The target is an LprI-family lysozyme inhibitor domain protein from Cupriavidus: MTRIVRIALHTLASASLMFLSTAHATDIDCDPSATAANATQAQRLICESALFSMGYQRIYADQQRLLKARAITDADIAAFRKKRDRCDSASCLDTVFREWNAFASRARVP

The starting binder is a 124-residue nanobody, numbered sequentially rather than by an antibody scheme: EVQLVESGGGLVQPGGSLRLSCAASGFTSSIEGMGWFRQAPGQEREFVALIVWKNGRTDYSDSAKGRFTISRDNAKNTVYLQMNSLKPEDTGVYFCAAAVSDPDGGRSSSALYWGQGTQVTVSS

Computed backbone of the complex, before any changes:
Amino acid sequence: MTRIVRIALHTLASASLMFLSTAHATDIDCDPSATAANATQAQRLICESALFSMGYQRIYADQQRLLKARAITDADIAAFRKKRDRCDSASCLDTVFREWNAFASRARVP
Amino acid sequence: EVQLVESGGGLVQPGGSLRLSCAASGFTSSIEGMGWFRQAPGQEREFVALIVWKNGRTDYSDSAKGRFTISRDNAKNTVYLQMNSLKPEDTGVYFCAAAVSDPDGGRSSSALYWGQGTQVTVSS
């Protein structure tokens, strides 16, 4: 059975109720058909690990909030994604995620 | 089927406390971690806290540090969020998330599950 992770941004009312699940979307599509075709090694590692998936949900949500608050820029997000996509190991991803979280913490300081 | 049952939300005055609970069931493998996110109307979802099941490591958002404590009960597969010194800015729906290992060697993605949410309202 294909497990489809529905990634959805908050959009116009759809066939589903406009509740809660709309906050789940990220730039990584872990749908097996999409992931197999174009996934980087880093994206595969994230989709194949529940802990990295949860960690990335944190990072993505924080990035959207900080961007709207103008505490970071699109360039900061792009730089993070470049570092993420160069990773070929769980250890590399863990380091990149921790570095982002430290950066994000400093960016919030008034 | 994995189910997350949240409880403990409610209405509280500023400065008050609430304790949220989330019990995971219906899985045939192990929990790798659990966490809490929140969302106010018209806002993006916000990370609050997580706990890694294997070693108990915790991480908190800046808004949660010093006021909220995540903890777990391994025997009950339950995570807790103790929220103290609540502020109106803490108002929102709080979602439990659980990272569960795929029991049958599924290929495509981590098994990340979400609860239905519990409302927390901090109002004078």

The site is largely helical. The nanobody's CDR loops cover a hydrophobic patch formed by target A50, L51 and M54 and reach a target loop at P32, while its framework meets the polar target residues Q57, R58, R65 and K68. All structures here, and all gains or losses in binding, are computed rather than measured. Each variant is made from the best design so far, called the reference.

What happens with E32I/A99L/L112H? Predicted binding is weaker. In the starting design, binder E32 rests on target L51, A99 on A50, and L112 on S53 and M54. The variant cannot be placed reliably, so no single edit can be blamed.

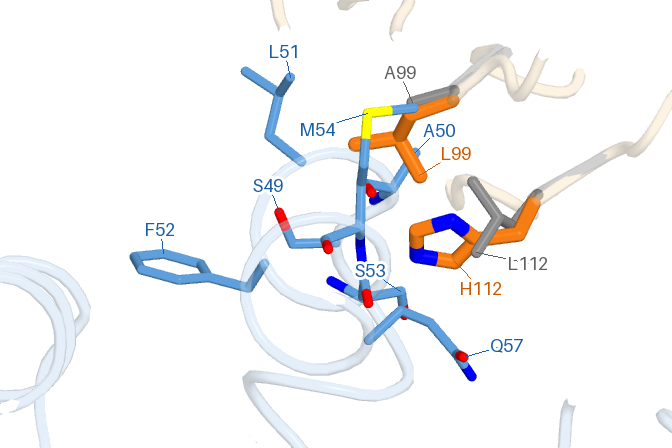
L112H and A99L on the reference pose near target A50, S53 and M54, with old side chains gray, new ones orange and target residues blue. In every panel, a dashed line is a polar contact in that particular model; some don't hold up in repeat predictions, and the text doesn't count them.

How does E32V/L112T/Y113L fare? It underperforms in silico. It shortens the side chains lying against target L51, S53 and M54, while binder Y113 has no stable contact to lose. Reduced packing is a possible cause, but the variant's pose is uncertain.

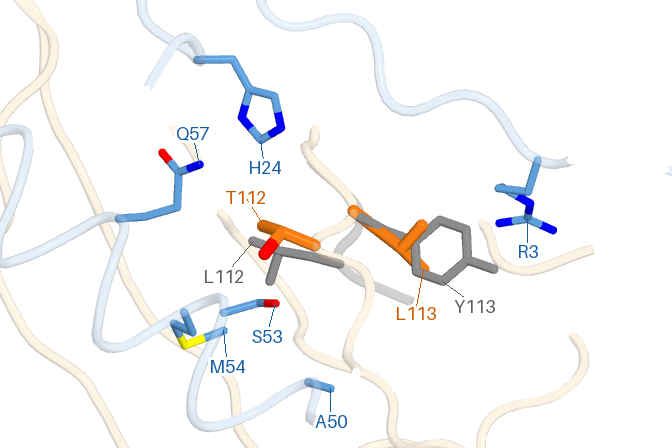
L112T and Y113L on the reference pose, with target H24, S53, M54 and Q57.

What does A111K do in CDR3? The edit is computed to be unfavorable. The alanine only grazes target A50, and with the long, positive lysine no dependable pose emerges, so the contacts leave this result unexplained.

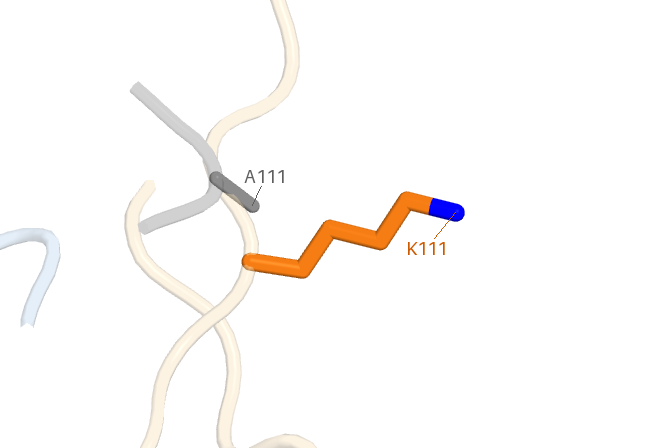
A111K, with no target residue near enough to draw.

What about the bulkier side chains of E32F/V100W/S109M? This variant is expected to be a weaker binder. Besides replacing the contact with target L51, it enlarges two CDR3 residues that skim the target, V100 at A50 and S109 at C30 and C47. Crowding is plausible, though there is no trustworthy pose to confirm it.

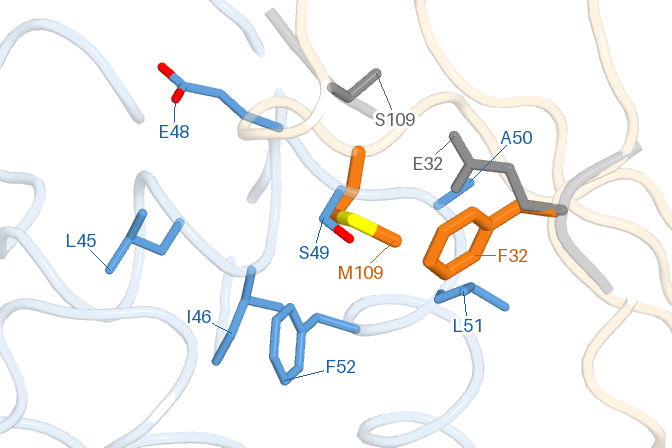
S109M and E32F on the reference pose, with target E48, S49, A50 and L51.

Where does V52I/S109T/A111E lead? The modelled interface deteriorates. All three original residues touch the target lightly: V52 in CDR2 at L51, S109 at C30 and C47, and A111 at A50. The edits add bulk and a negative charge, but where the new side chains settle is unresolved.

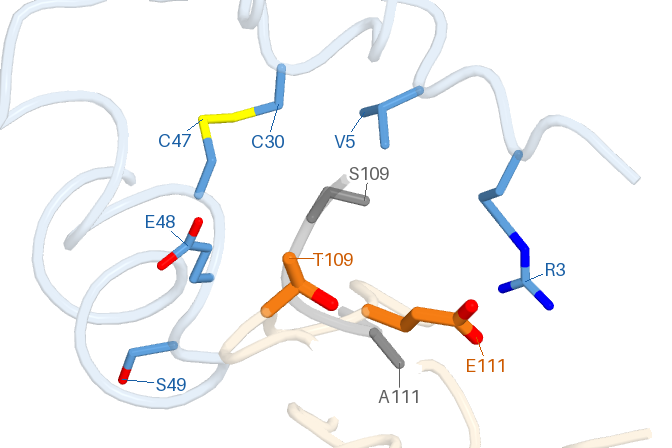
S109T and A111E on the reference pose, with target C30, C47, E48 and S49.

And E32Y/G33V/S110I? Predicted binding weakens. In CDR1, E32 lies on target L51 and G33 brushes L51 and M54, while S110 in CDR3 rests on target A50. Larger residues may not fit around this patch, although the variant's placement is too doubtful to tell.

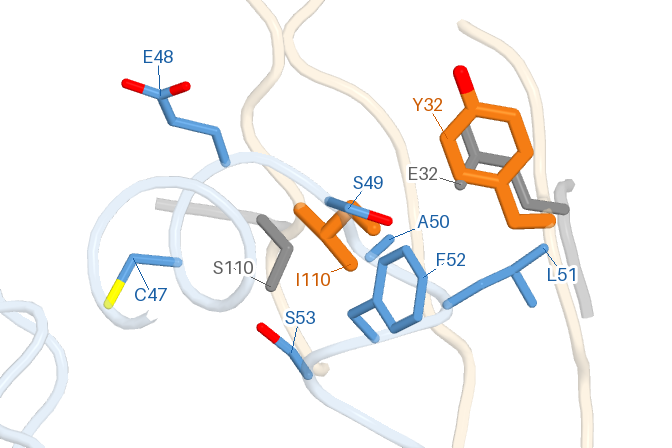
S110I and E32Y on the reference pose, with target C47, A50, L51 and S53.

What comes of S101R/D102V/D104S in CDR3? It outperforms the start in silico and becomes the reference. None of the old residues holds a steady contact, and of the new ones only S104 brushes the target, at T35 and A36. The pose shifts: binder A111 replaces S108 against target P32, and binder E32 leaves L51. Removing two negative charges and adding a positive one may suit a surface bearing target D31 and E48, but the edits cannot be credited separately.

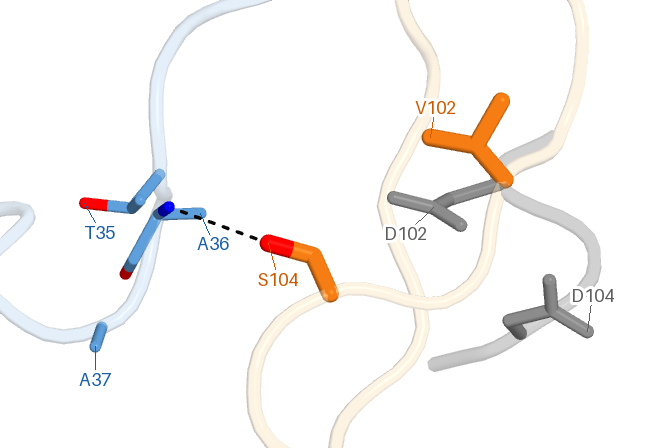
D104S and D102V, with the old binder laid onto the new pose near target T35, A36 and A37.

How does G35W/R57V/S110W compare? It is computed to be unfavorable. In the reference, binder G35 lies just beside target M54, R57 leans on target L51, and S110 forms a backbone-to-backbone hydrogen bond with target C47. Two tryptophans may be too large for these spaces, though the variant has no clear pose.

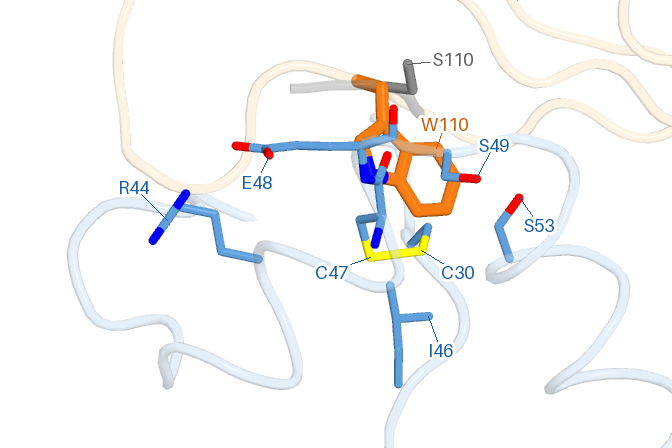
S110W on the reference pose, with target C30, C47, S49 and S53.

What does P103Y bring? The modelled interface improves, and the edit is kept. The CDR3 proline has no lasting contact, and the tyrosine only grazes target P32. As the pose shifts, binder R45 gains a hydrogen bond to target H24 and A99 meets M54, while binder A111 and L112 lose their packing on P32 and M54, respectively. Proline restricts the backbone, so the benefit may come from a reshaped loop.

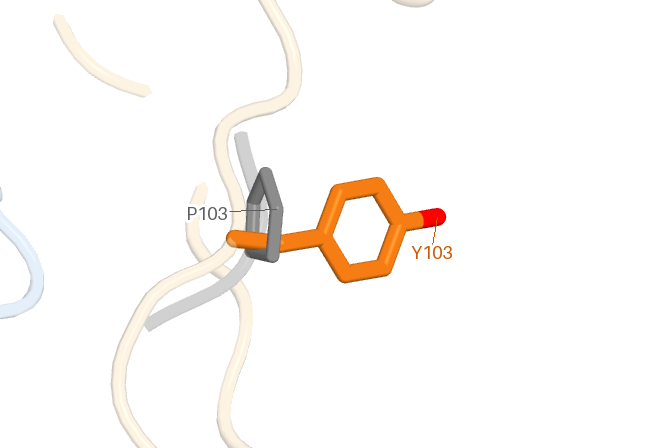
P103Y, with the old binder laid onto the new pose and no target residue close enough to show.

What if the only edit is S109F? Predicted binding is weaker. By now the serine hydrogen-bonds to the backbone of target C30 and nestles against C30 and C47. Phenylalanine keeps only the C47 contact, and binder R45 loses target H24. New packing elsewhere, on target A36 and P32, apparently does not compensate.

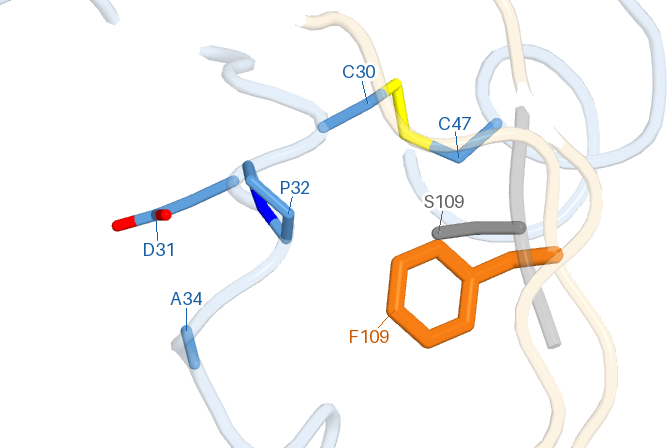
S109F beside target C30, D31, P32 and C47.

How about S110R, one position along? It underperforms by a wide margin in silico. Binder S110 pairs backbones with target C47, lies against S49, and hydrogen-bonds to the A50 backbone and, through its own backbone, to S53. Arginine yields no reliable pose, which suggests that this snug polar niche cannot hold a long side chain.

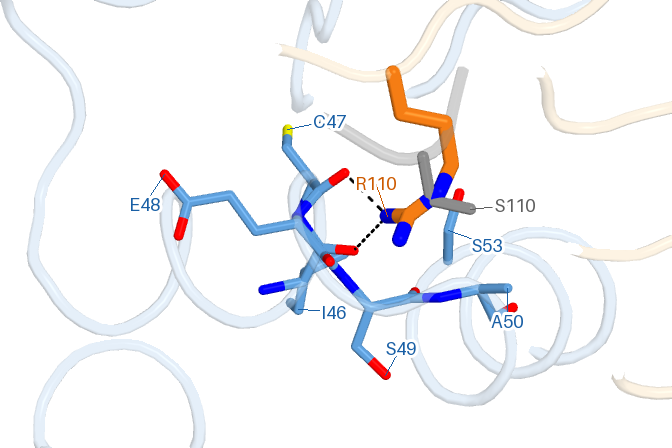
S110R among target C47, S49, A50 and S53.

And what does arginine do as S109R? The variant is expected to be a much weaker binder. The serine's hydrogen bond to target C30 disappears, and arginine merely skims C30, P32 and C47. The pose shifts, separating binder R45 from target H24 and binder R57 from target L51. As with phenylalanine, a large residue seems a poor substitute for a small hydroxyl group beside the target backbone.

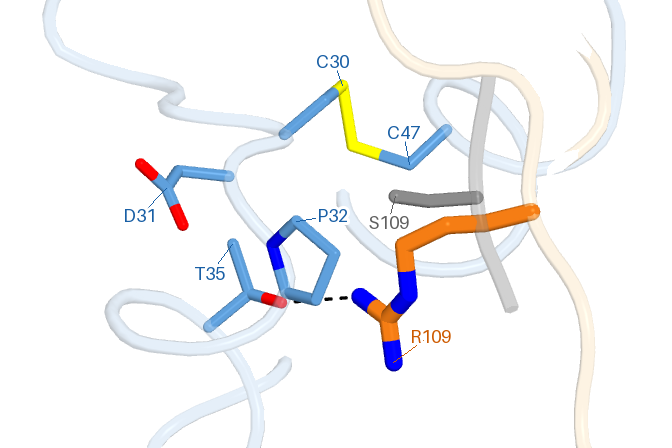
S109R near target C30, P32 and C47.

What follows from G35L/S109M/S110D? The modelled interface deteriorates sharply, and the binder adopts a different pose. Its L35 only brushes target M54, as glycine does, and M109 gives up the bond to target C30 for a glancing touch on E48. Binder D110 keeps the hydrogen bond to target A50 but pairs backbones with E48 instead of C47. The serines may help hold the loop in register, though three edits act together here.

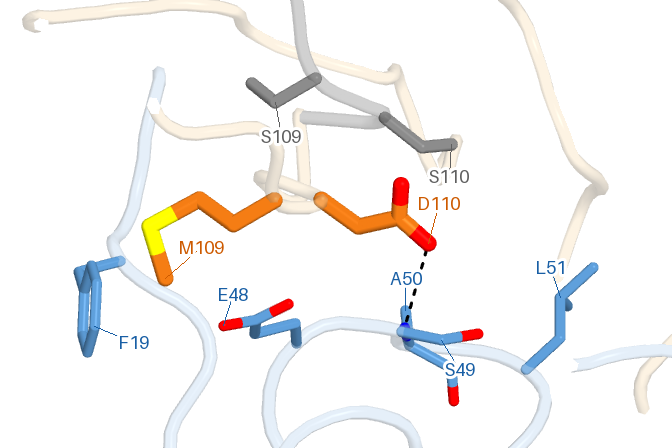
S110D and S109M, with the old binder laid onto the new pose near target E48, S49 and A50.

How does A111K behave on the current reference? Predicted binding is stronger, and the edit is carried forward. Where alanine scarcely reaches target C30, lysine lies along C30 and D31 and forms a salt bridge with D31. Binder L112 also gains packing against target S53 and M54. The same edit is unfavorable in the starting design, so the intervening pose shifts probably bring the target aspartate within reach.

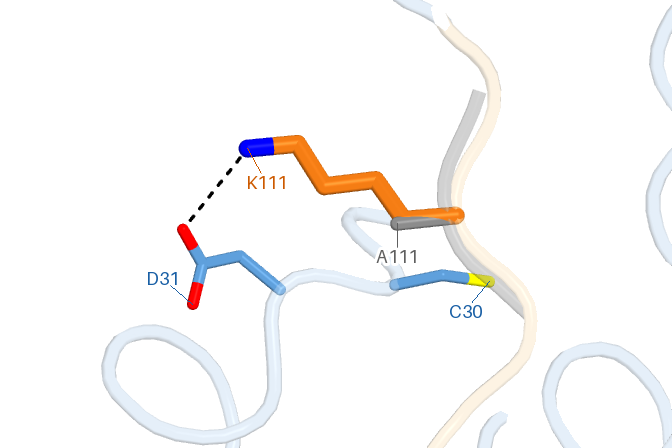
A111K beside target C30 and D31.

What is the effect of V52I/L112T? The pair is computed to be favorable and joins the reference. Binder V52 only grazes target L51, whereas the longer isoleucine settles against A50. Threonine at 112 keeps the contact with target Q57 but gives up S53 and M54. Hydrogen bonds also appear between binder S110 and target S53, and between the binder's E44 backbone and target R65. Neither edit is isolated, and each appears earlier in a losing combination, so a group's result need not apply to its members.

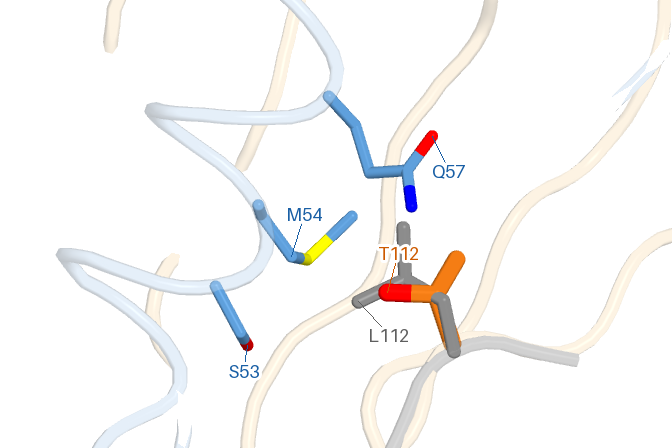
L112T with target S53, M54 and Q57.

What does G33S change in CDR1? It underperforms in silico. Serine, like glycine, only skims target A50 and M54, but the nearby packing rearranges. Binder I52 loses A50 and A99 loses both residues, while binder E32 and S110 pick up A50 and A97 picks up M54. Even a small side chain here may disturb how its neighbors fit.

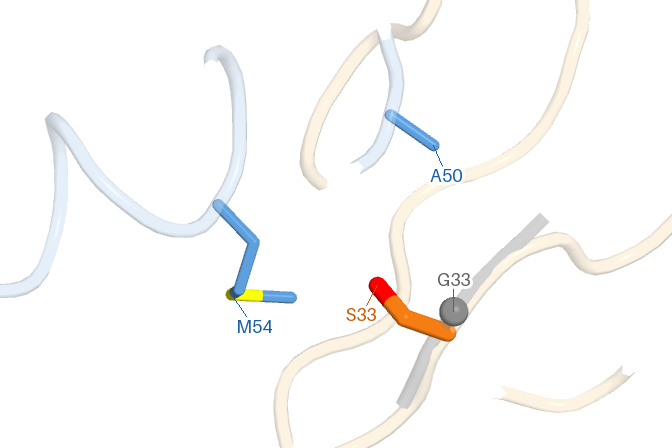
G33S near target A50 and M54.

How does the aromatic ring of I52Y fare? Predicted binding is essentially unchanged, so the reference keeps isoleucine. Tyrosine retains target A50 and adds L51, while binder S104 loses target S33, and these changes may offset each other.

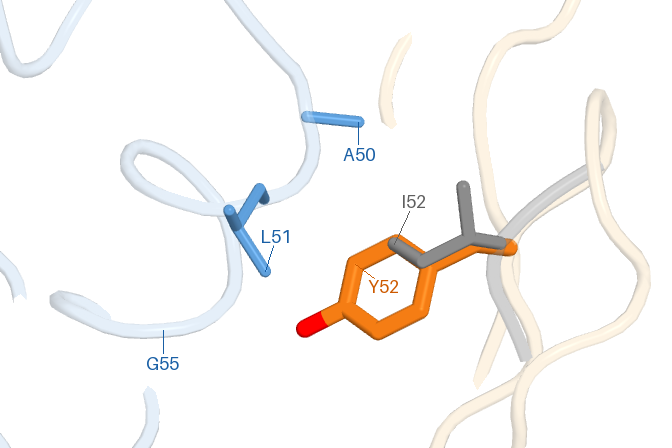
I52Y with target A50, L51 and G55.

The best design overall carries V52I/S101R/D102V/P103Y/D104S/A111K/L112T, has a confidently modelled interface, and is expected to be a far stronger binder than the start: EVQLVESGGGLVQPGGSLRLSCAASGFTSSIEGMGWFRQAPGQEREFVALIIWKNGRTDYSDSAKGRFTISRDNAKNTVYLQMNSLKPEDTGVYFCAAAVRVYSGGRSSSKTYWGQGTQVTVSS

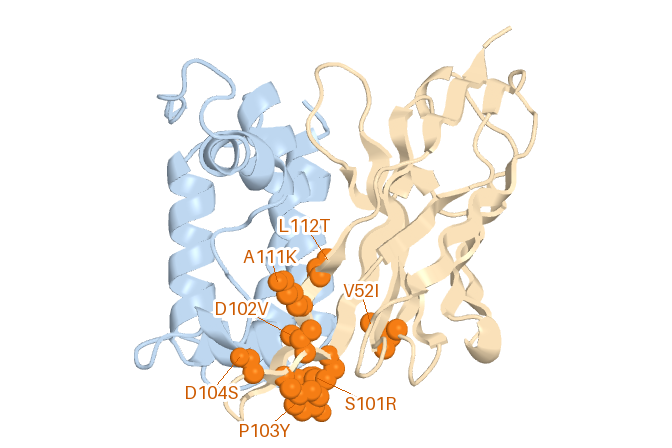
The final complex, with the target pale blue, the binder pale orange and side chains that differ from the start as orange spheres.

For this target, the predictions favor a CDR3 anchored by two small polar residues. Binder S109 hydrogen-bonds to the backbone of target C30, and S110 bonds to target C47, A50 and S53. Beside them, lysine at 111 pairs with target D31, provided the loop is suitably placed. That placement accompanies the edits at binder positions 101 to 104, where R101 ends up bonding to the target E48 backbone, and V102 and S104 rest on target P32.

Over target A50 and M54, the models favor nonpolar packing from binder L50, I52 and A99, with tyrosine tolerated at 52 and glycine preferred to serine at 33. Threonine suffices at 112, against target Q57. The framework contacts, untested by these edits, complete the interface: aromatic F37, F47 and W114 lie around target Q57 and R58, binder R45 bonds to target H24, and binder E44 and E46 engage target R65.

Above all, the predictions argue against replacing S109 or S110, since every variant that does so is computed to be unfavorable, and arginine at either position strongly so. Hydrophobic residues at binder position 32 and bulk at 35 also deserve caution, although that evidence comes only from combined edits.